Antibody changes against ketohydroxyglutarate aldolase

The target is ketohydroxyglutarate aldolase from Actinopolyspora, or possibly one domain of it.

Target sequence, whose residues take no prefix: MTDEVVVTVHDEWLDHIDTVVQRLRRIGMRVDRVLELVGMITGSLASEYFDDARAVPGVVAVERGETLRIPPGENQ

Starting antibody Fv, with heavy (H:) and light (L:) chains each numbered sequentially: VH: QITLKESGPTLVKPTQTLTLTCTVSGFQLKDFFIHWIRQPPGKALEWLGVILMADGKHYNAAFMSRLTITKDNSKNQVVLTMNNMDPVDTATYYCARNDLDRGSLDYWGQGTLVTVSS VL: DIQMTQSPSSLSASVGDRVTITCKASQDIDNDLAWYQQKPGKAPKLLIYDTEDRHTGVPDRFSGSGYGTDFTFTISSLQPEDIATYFCQQDFTVPWTFGQGTKLEIK

Structure prediction before any mutation:
Amino acid sequence: MTDEVVVTVHDEWLDHIDTVVQRLRRIGMRVDRVLELVGMITGSLASEYFDDARAVPGVVAVERGETLRIPPGENQ
Amino acid sequence: QITLKESGPTLVKPTQTLTLTCTVSGFQLKDFFIHWIRQPPGKALEWLGVILMADGKHYNAAFMSRLTITKDNSKNQVVLTMNNMDPVDTATYYCARNDLDRGSLDYWGQGTLVTVSS
Amino acid sequence: DIQMTQSPSSLSASVGDRVTITCKASQDIDNDLAWYQQKPGKAPKLLIYDTEDRHTGVPDRFSGSGYGTDFTFTISSLQPEDIATYFCQQDFTVPWTFGQGTKLEIK
């Protein structure tokens, strides 16, 4: 069972965010987007690996993410 | 000094359960991945699975129904359990560690022979 | 799963020869490839990681190159102690997968 996730990257690692992405892939994360300027990596990860992803050097937080979209009633 | 050592060698009968213990020293298990790999006589290496830093696990799909990897960080031990052994499972079994920053298997145990025979 | 295919499966060369082994991945693995040496009865030994970086203590006659799907391992001047089986391994994503190996012999 996989969840959509957002991974927050330490400021110190923003210049090396590709290294953090590779580490997350080795954990088993499917990486969908790398938002370099804001230090976020989005994708999917089974919840059993969240603690491993949190232990990756360069990671501040791993959170279940919803799509960052305006709710349908507000947008339309 | 970094070392990994597999228990054994082991003789098991078909259908029995294999249990192997990898004992490590010179590093903290919580900081590395530990992999199990086997090599049948004269054949290529087969990756069996890995236990991650915080006990996440990935198994090779070909073995996942009968394979369990666990660890005890305080004992410096990683344990492989493989159910329903068959003569085709005869191989040298290795544990190896993964350098997370590089993703390569930089230290391997010496290997242990597992023979599955009636 | 990512399939790793090595070529050739075996080769013979003379001391001093340049030896080249190739490894092809079934999908793009960036530079996440390692090369190992295995002598009979021994555990594999890491030689090259991240495609071209030598592991500590590895002689500089061993080198690697490539990116994406096509990778090459080279011994610039073959020595007698290089008799072994060599194999590649991808660490791009789980499950890790290995090439089938290349057996190297001295003529």

All structures and binding effects described here are computed predictions rather than measurements.

1. Problem: What does L:Asn31Tyr, in CDR-L1, do to the starting design? Solution: It is predicted to leave binding about the same. Neither asparagine nor the larger tyrosine makes a lasting contact with the target, so the ring apparently finds nothing to rest against. The starting design is retained.

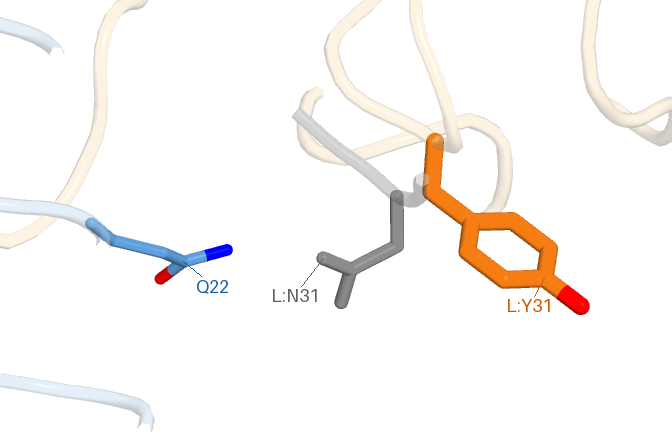
L:Asn31Tyr is shown with target Gln22, with the old side chain in gray, the new one in orange and the target in blue. Throughout, dashed lines are the polar contacts of just the one model drawn; some don't hold up in repeat predictions, and the text doesn't count them.

2. Problem: How does L:Asp30Trp, in the same loop, compare with the starting design? Solution: Little difference in affinity is expected. The aspartate has no stable target contact in this design, and tryptophan only grazes Gln22, probably too lightly to matter. The change is not kept.

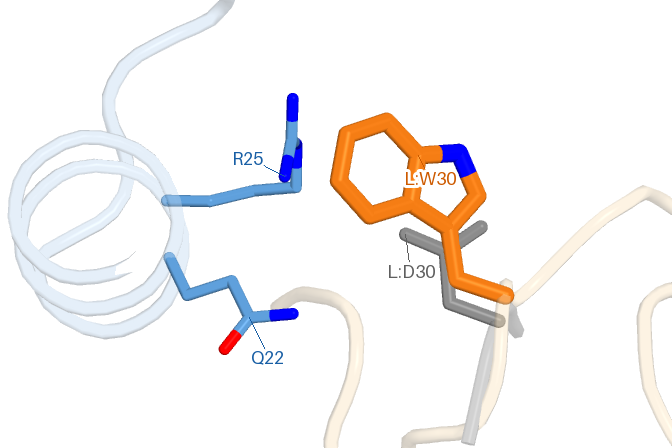
L:Asp30Trp is shown with target Gln22 and Arg25.

3. Problem: What follows from H:Asp101Tyr in CDR-H3? Solution: This change is predicted to impair binding. Aspartate forms a salt bridge with Arg23, on a target helix. Tyrosine instead lies against Arg23 and Pro57 and makes a backbone hydrogen bond to Arg26. These contacts seem not to repay the loss of the charge pair, and aspartate stays.

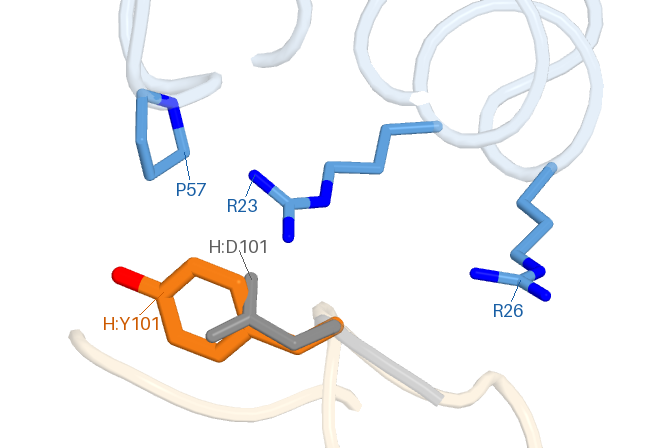
H:Asp101Tyr appears with target Arg23, Arg26 and Pro57.

4. Problem: How does a candidate with H:Gly56Trp, in CDR-H2, fare? Solution: It is predicted to bind far more weakly and is set aside. The glycine backbone hydrogen bonds to target Asp52, whereas the tryptophan candidate cannot be placed reliably on the target. Glycine allows close approach and unusual backbone angles, and this loop may need either.

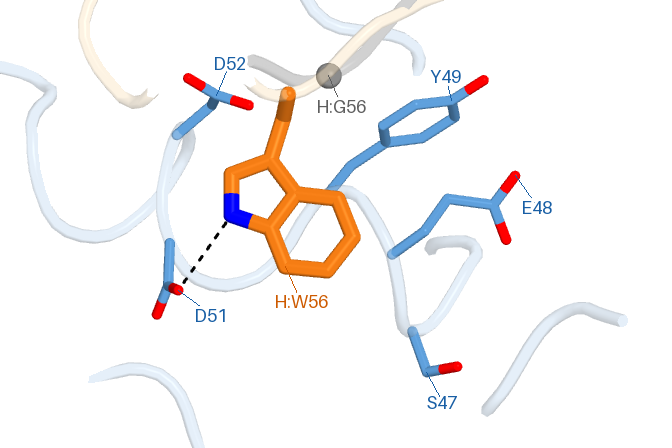
H:Gly56Trp is drawn with target Ser47, Glu48, Tyr49, Asp51 and Asp52.

5. Problem: What is the effect of H:Leu52Asn, also in CDR-H2? Solution: It is expected to reduce affinity sharply. Leucine nestles against target Ile27, Tyr49 and Asp52, and with asparagine no dependable bound arrangement emerges. A polar amide is probably a poor partner for the nonpolar surfaces of Ile27 and Tyr49. Leucine is retained.

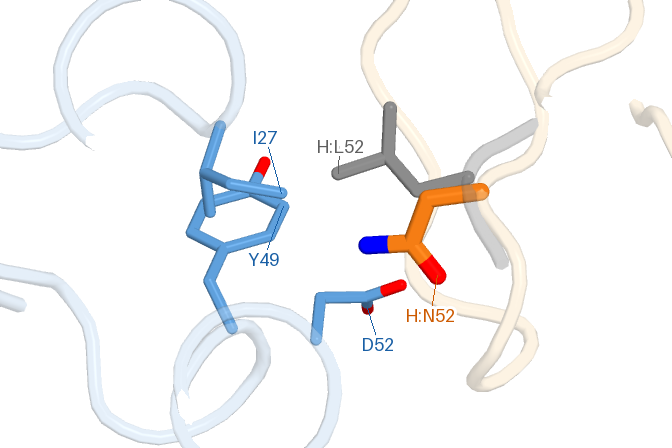
H:Leu52Asn is overlaid on the earlier design's pose, with target Ile27, Tyr49 and Asp52.

6. Problem: Does H:Phe33Ile, in CDR-H1, alter binding? Solution: Predicted binding hardly moves. The phenylalanine ring rests on target Arg26 and Ile27, while isoleucine holds no steady contact. Elsewhere, L:Thr93 gains a hydrogen bond to the backbone of Arg25, which may offset the loss. The starting design remains the best design so far.

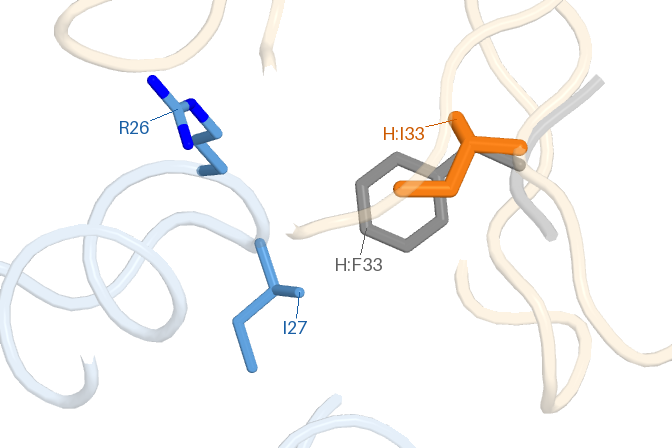
H:Phe33Ile is shown with target Arg26 and Ile27.

7. Problem: What follows from H:Leu100Val in CDR-H3? Solution: This change is predicted to improve binding. Both residues pack against target Arg23 and make a backbone hydrogen bond to Arg26, so the contacts do not explain the gain. The shorter, beta-branched valine might steady the loop. This candidate becomes the best design so far.

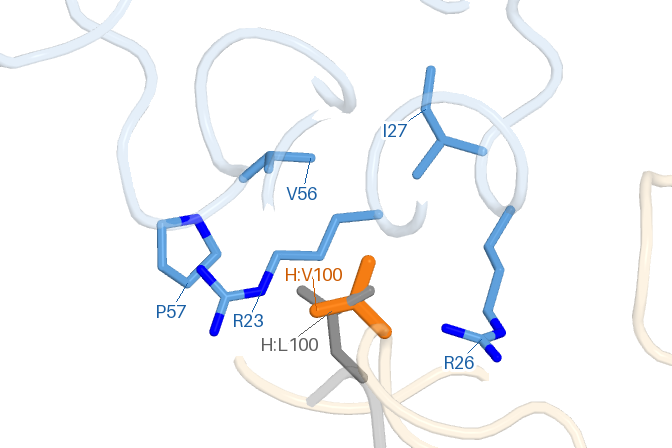
H:Leu100Val appears with target Arg23, Arg26, Ile27, Val56 and Pro57.

8. Problem: How does adding H:Met53Val, in CDR-H2, affect that design? Solution: It is expected neither to help nor to hurt appreciably. Valine keeps the backbone hydrogen bond to target Asp52 but gives up methionine's packing against Ala55 and Val56. H:Phe33 also loses its contact with Arg26, and H:Leu52 its contact with Tyr49. That packing appears dispensable here, but with nothing gained, methionine stays.

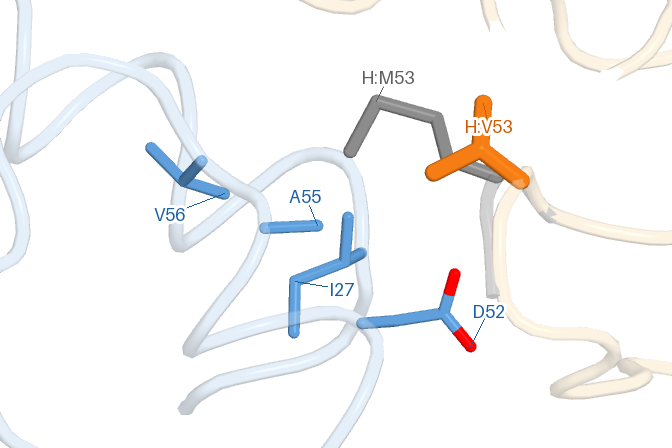
H:Met53Val is drawn with target Ile27, Asp52, Ala55 and Val56.

9. Problem: What is the combined effect of H:Ala54Lys/H:Asp99Leu/L:Asp32Glu/L:Phe92Tyr? Solution: Together they are expected to enhance affinity. In CDR-H2, H:Lys54 keeps alanine's packing against target Asp51 and Asp52 and its backbone hydrogen bond to Asp52, and also reaches Ala55. Its positive charge may suit this acidic patch. Neither residue at H:99, in CDR-H3, has a lasting target contact. In CDR-L1, L:Asp32 only brushes Gln22 and Arg26, whereas the longer glutamate packs against Gln22 and forms a salt bridge with Arg26. In CDR-L3, L:Phe92 by now only grazes Arg25, while tyrosine lies against it, hydrogen bonds to it and adds a backbone hydrogen bond to Gln22. No single change can be credited, and all four pass into the best design so far.

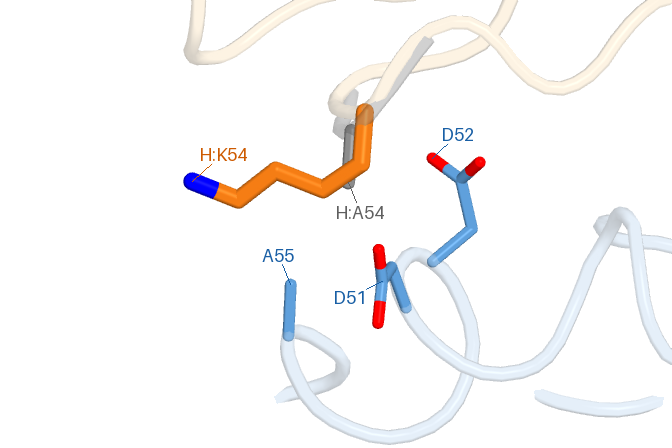
H:Ala54Lys is shown with target Asp51, Asp52 and Ala55.

10. Problem: What is the combined effect of H:Val100Gln/H:Asp101Glu/L:Tyr92Asp/L:Trp96Asp, in CDR-H3 and CDR-L3? Solution: The candidate is predicted to bind much more weakly. H:Gln100 loses valine's contacts with target Arg23 and Arg26. H:Glu101 keeps the backbone hydrogen bond to Arg26 but rests against Arg23 without the salt bridge. L:Asp92 only skims Gln22 and Arg25, L:Asp96 loses tryptophan's packing against Arg26, and H:Met53 parts from Ala55. Extra negative charge apparently cannot replace a close fit to these arginines, though the individual effects cannot be separated. None of the changes is kept.

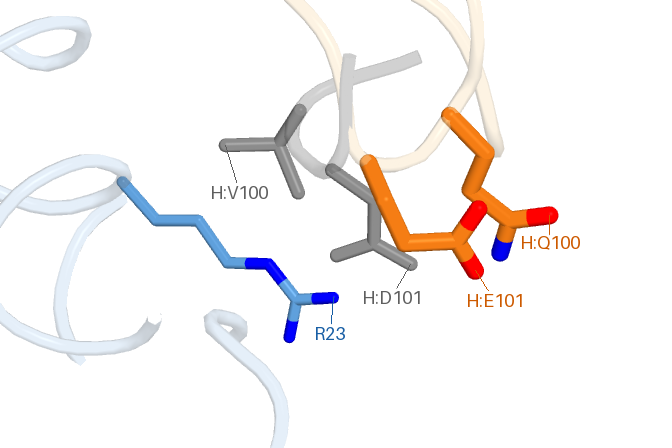
H:Val100Gln/H:Asp101Glu is shown with target Arg23, with the old binder overlaid on the new pose.

11. Problem: How does H:Phe33Tyr/H:Gly56Pro/H:Asp101Lys/L:Tyr92Ala fare? Solution: The set is expected to hurt greatly and is dropped. No reliable complex emerges, so any explanation rests on the old contacts. Proline lacks the amide hydrogen that H:Gly56 may use to bond with target Asp52, and lysine reverses the charge that pairs H:Asp101 with Arg23. Alanine removes the L:Tyr92 ring that lies on Arg25, while H:Tyr33 adds a hydroxyl to the ring beside Arg26 and Ile27. Any of these could contribute.

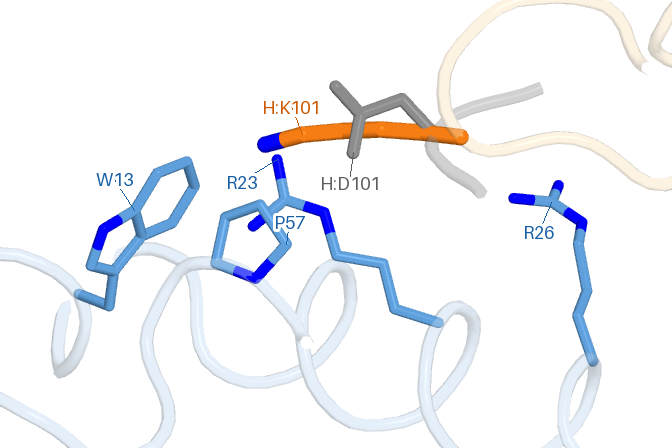
H:Asp101Lys is overlaid on the earlier design's pose, with target Trp13, Arg23, Arg26 and Pro57.

12. Problem: What does H:Val100Glu do in CDR-H3? Solution: It is predicted to impair binding severely. Valine's packing against target Arg23 and its backbone hydrogen bond to Arg26 both vanish, and glutamate finds no steady partner despite those positive charges. L:Tyr92 also loses its hydrogen bond to Arg25. New packing of H:Asp101 against Arg23 and H:Arg102 against Arg26 does not make up the difference. The position seems to prefer a nonpolar side chain, and valine stays.

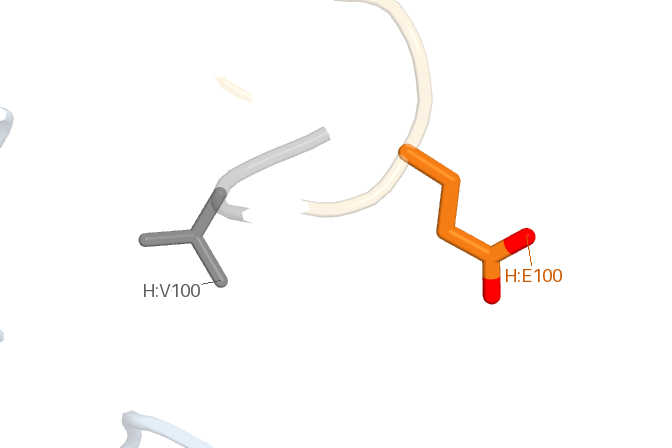
H:Val100Glu is shown with the old binder overlaid on the new pose and no target residue near enough to draw.

13. Problem: How does H:Leu52Ile/L:Asp50Gly/L:Tyr92Thr/L:Trp96Met compare with the best design so far? Solution: These changes are expected to reduce affinity greatly. Beforehand, H:Leu52 sits against target Ile27, Tyr49 and Asp52, L:Asp50 in CDR-L2 brushes Arg26, L:Tyr92 engages Gln22 and Arg25, and L:Trp96 lies against Arg26. Afterward, the antibody's placement is too uncertain to assign contacts. Losing two aromatic rings or shifting leucine's branch point could be responsible, but neither is isolated. The candidate is discarded.

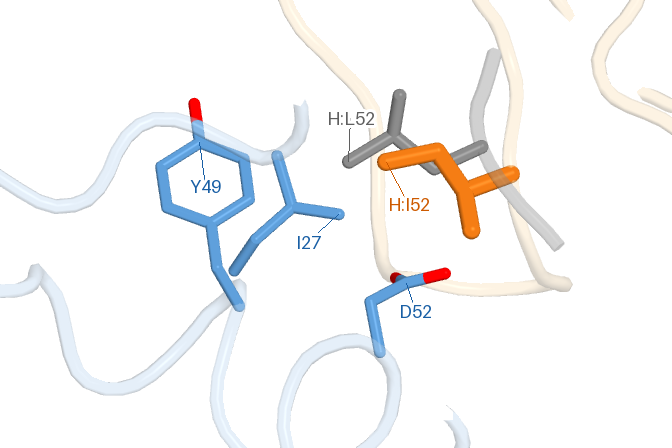
H:Leu52Ile is overlaid on the earlier design's pose, with target Ile27, Tyr49 and Asp52.

14. Problem: What is the effect of L:Val94Pro in CDR-L3? Solution: The candidate is predicted to bind more tightly. Valine makes only glancing contact with target Arg26 and Gly28, where a helix gives way to a loop, but proline packs against both. Its ring probably fits this surface more closely and may also stiffen CDR-L3. The change joins the best design so far.

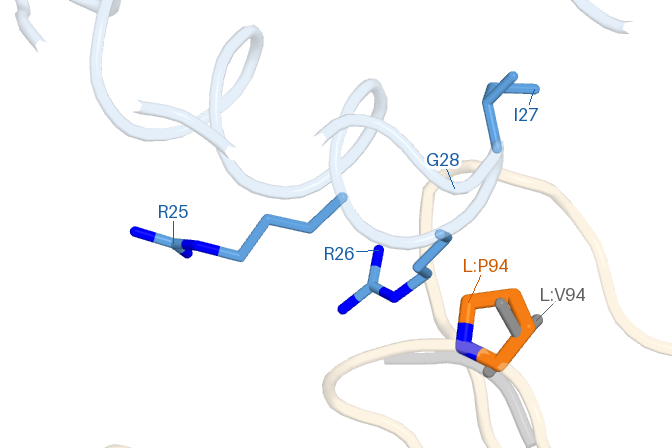
L:Val94Pro appears with target Arg25, Arg26, Ile27 and Gly28.

15. Problem: What follows from H:His58Ile in CDR-H2? Solution: This change is expected to hurt badly. Histidine hydrogen bonds to target Tyr49 and to the backbone of Ile27, and also packs against Tyr49. Isoleucine preserves only the packing, and L:Thr93 loses its hydrogen bond to the Arg25 backbone. The site appears to need the polar ring nitrogens as well as bulk, so histidine is retained.

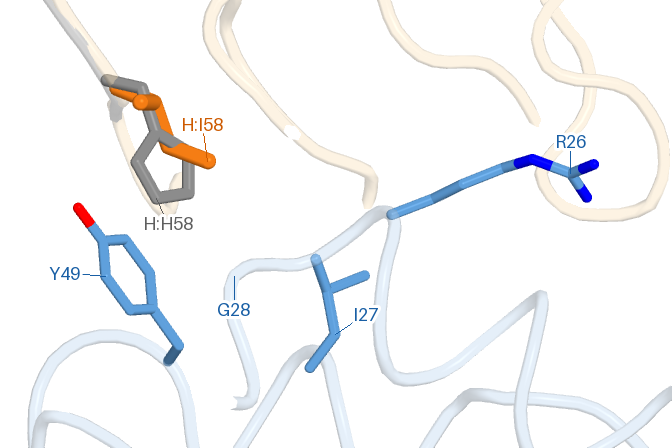
H:His58Ile is drawn with target Arg26, Ile27, Gly28 and Tyr49.

16. Problem: How does a candidate with H:Met53Lys, in CDR-H2, fare? Solution: It is predicted to bind far more weakly. The backbone hydrogen bond to target Asp52 survives, but packing against Ala55 goes. H:Phe33 parts from Arg26, H:Val100 loses its contacts with Arg23 and Arg26, and H:Arg102 comes close to the similarly charged Arg26, although L:Glu32 gains a salt bridge with Arg25. Since valine also lacks the Ala55 contact and is tolerated, lysine's charge is a likelier cause than that lost packing. Methionine stays.

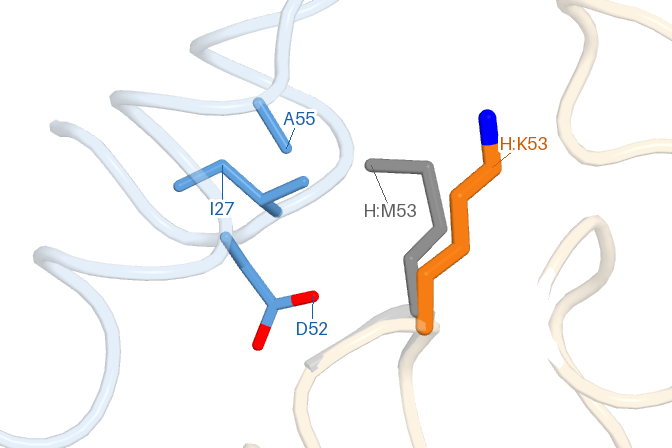
H:Met53Lys is shown with target Ile27, Asp52 and Ala55.

17. Problem: What does H:Asp101Asn do in CDR-H3? Solution: It is expected to reduce affinity steeply. Asparagine hydrogen bonds to target Arg23 and packs against it, but the salt bridge is gone, as is the backbone hydrogen bond to Arg26. Because the two side chains are nearly the same shape, the result points to the negative charge, in agreement with H:Asp101Tyr. Aspartate is retained.

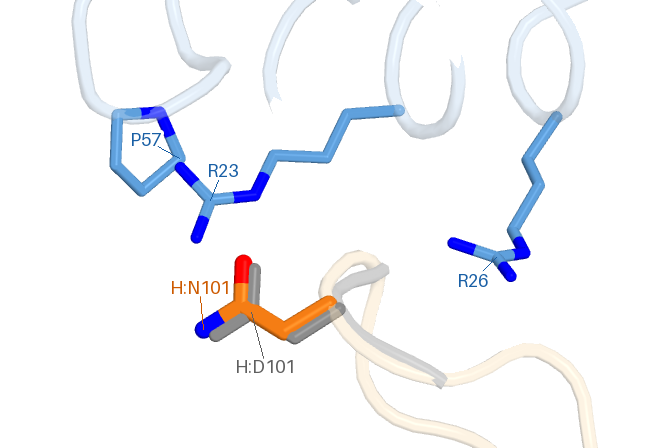
H:Asp101Asn appears with target Arg23, Arg26 and Pro57.

The best design overall is candidate 14, which carries H:Ala54Lys/H:Asp99Leu/H:Leu100Val/L:Asp32Glu/L:Phe92Tyr/L:Val94Pro. It is predicted to bind far more tightly than the starting design, and its interface is modelled with confidence.

Final sequence: VH: QITLKESGPTLVKPTQTLTLTCTVSGFQLKDFFIHWIRQPPGKALEWLGVILMKDGKHYNAAFMSRLTITKDNSKNQVVLTMNNMDPVDTATYYCARNLVDRGSLDYWGQGTLVTVSS VL: DIQMTQSPSSLSASVGDRVTITCKASQDIDNELAWYQQKPGKAPKLLIYDTEDRHTGVPDRFSGSGYGTDFTFTISSLQPEDIATYFCQQDYTPPWTFGQGTKLEIK

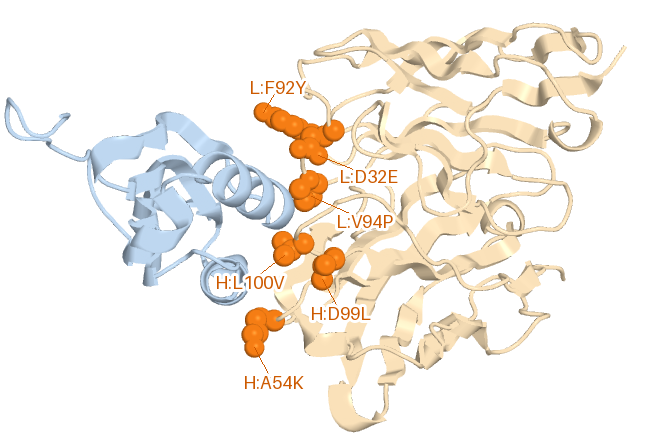
The whole final complex is shown with the target in pale blue, the binder in pale orange and the side chains that differ from the start as orange spheres.

The predictions favor a binder that engages two largely helical patches of this target. On the arginine-rich patch from Gln22 to Gly28, they favor aspartate at H:101 to pair with Arg23, a compact nonpolar valine at H:100 to pack against it, and proline at L:94 against Arg26 and Gly28. Arg26 also meets the rings of H:Phe33, which appears replaceable, and L:Trp96, and forms a salt bridge with L:Glu32. Arg25 is held by L:Tyr92, L:Thr93 and a salt bridge from L:Asp30.

On the acidic patch from Glu48 to Ala55, the predictions favor a CDR-H2 whose backbone hydrogen bonds to Asp52 and, through H:Lys57, to Glu48 and Tyr49. That loop does best with leucine at H:52, a nonpolar residue at H:53, glycine at H:56 and a hydrogen-bonding histidine at H:58. H:Lys54, H:Leu99, L:Glu32 and L:Tyr92 are supported only as a group.

The predictions argue against removing the charge at H:101, placing lysine at H:53 or glutamate at H:100, making H:52 polar, enlarging H:56 or giving up the hydrogen bonds of H:58. Aromatic rings at L:30 or L:31 bring no expected gain. Opposite charge alone appears insufficient on this target, and is favored only where the side chain reaches its partner and preserves the surrounding fit.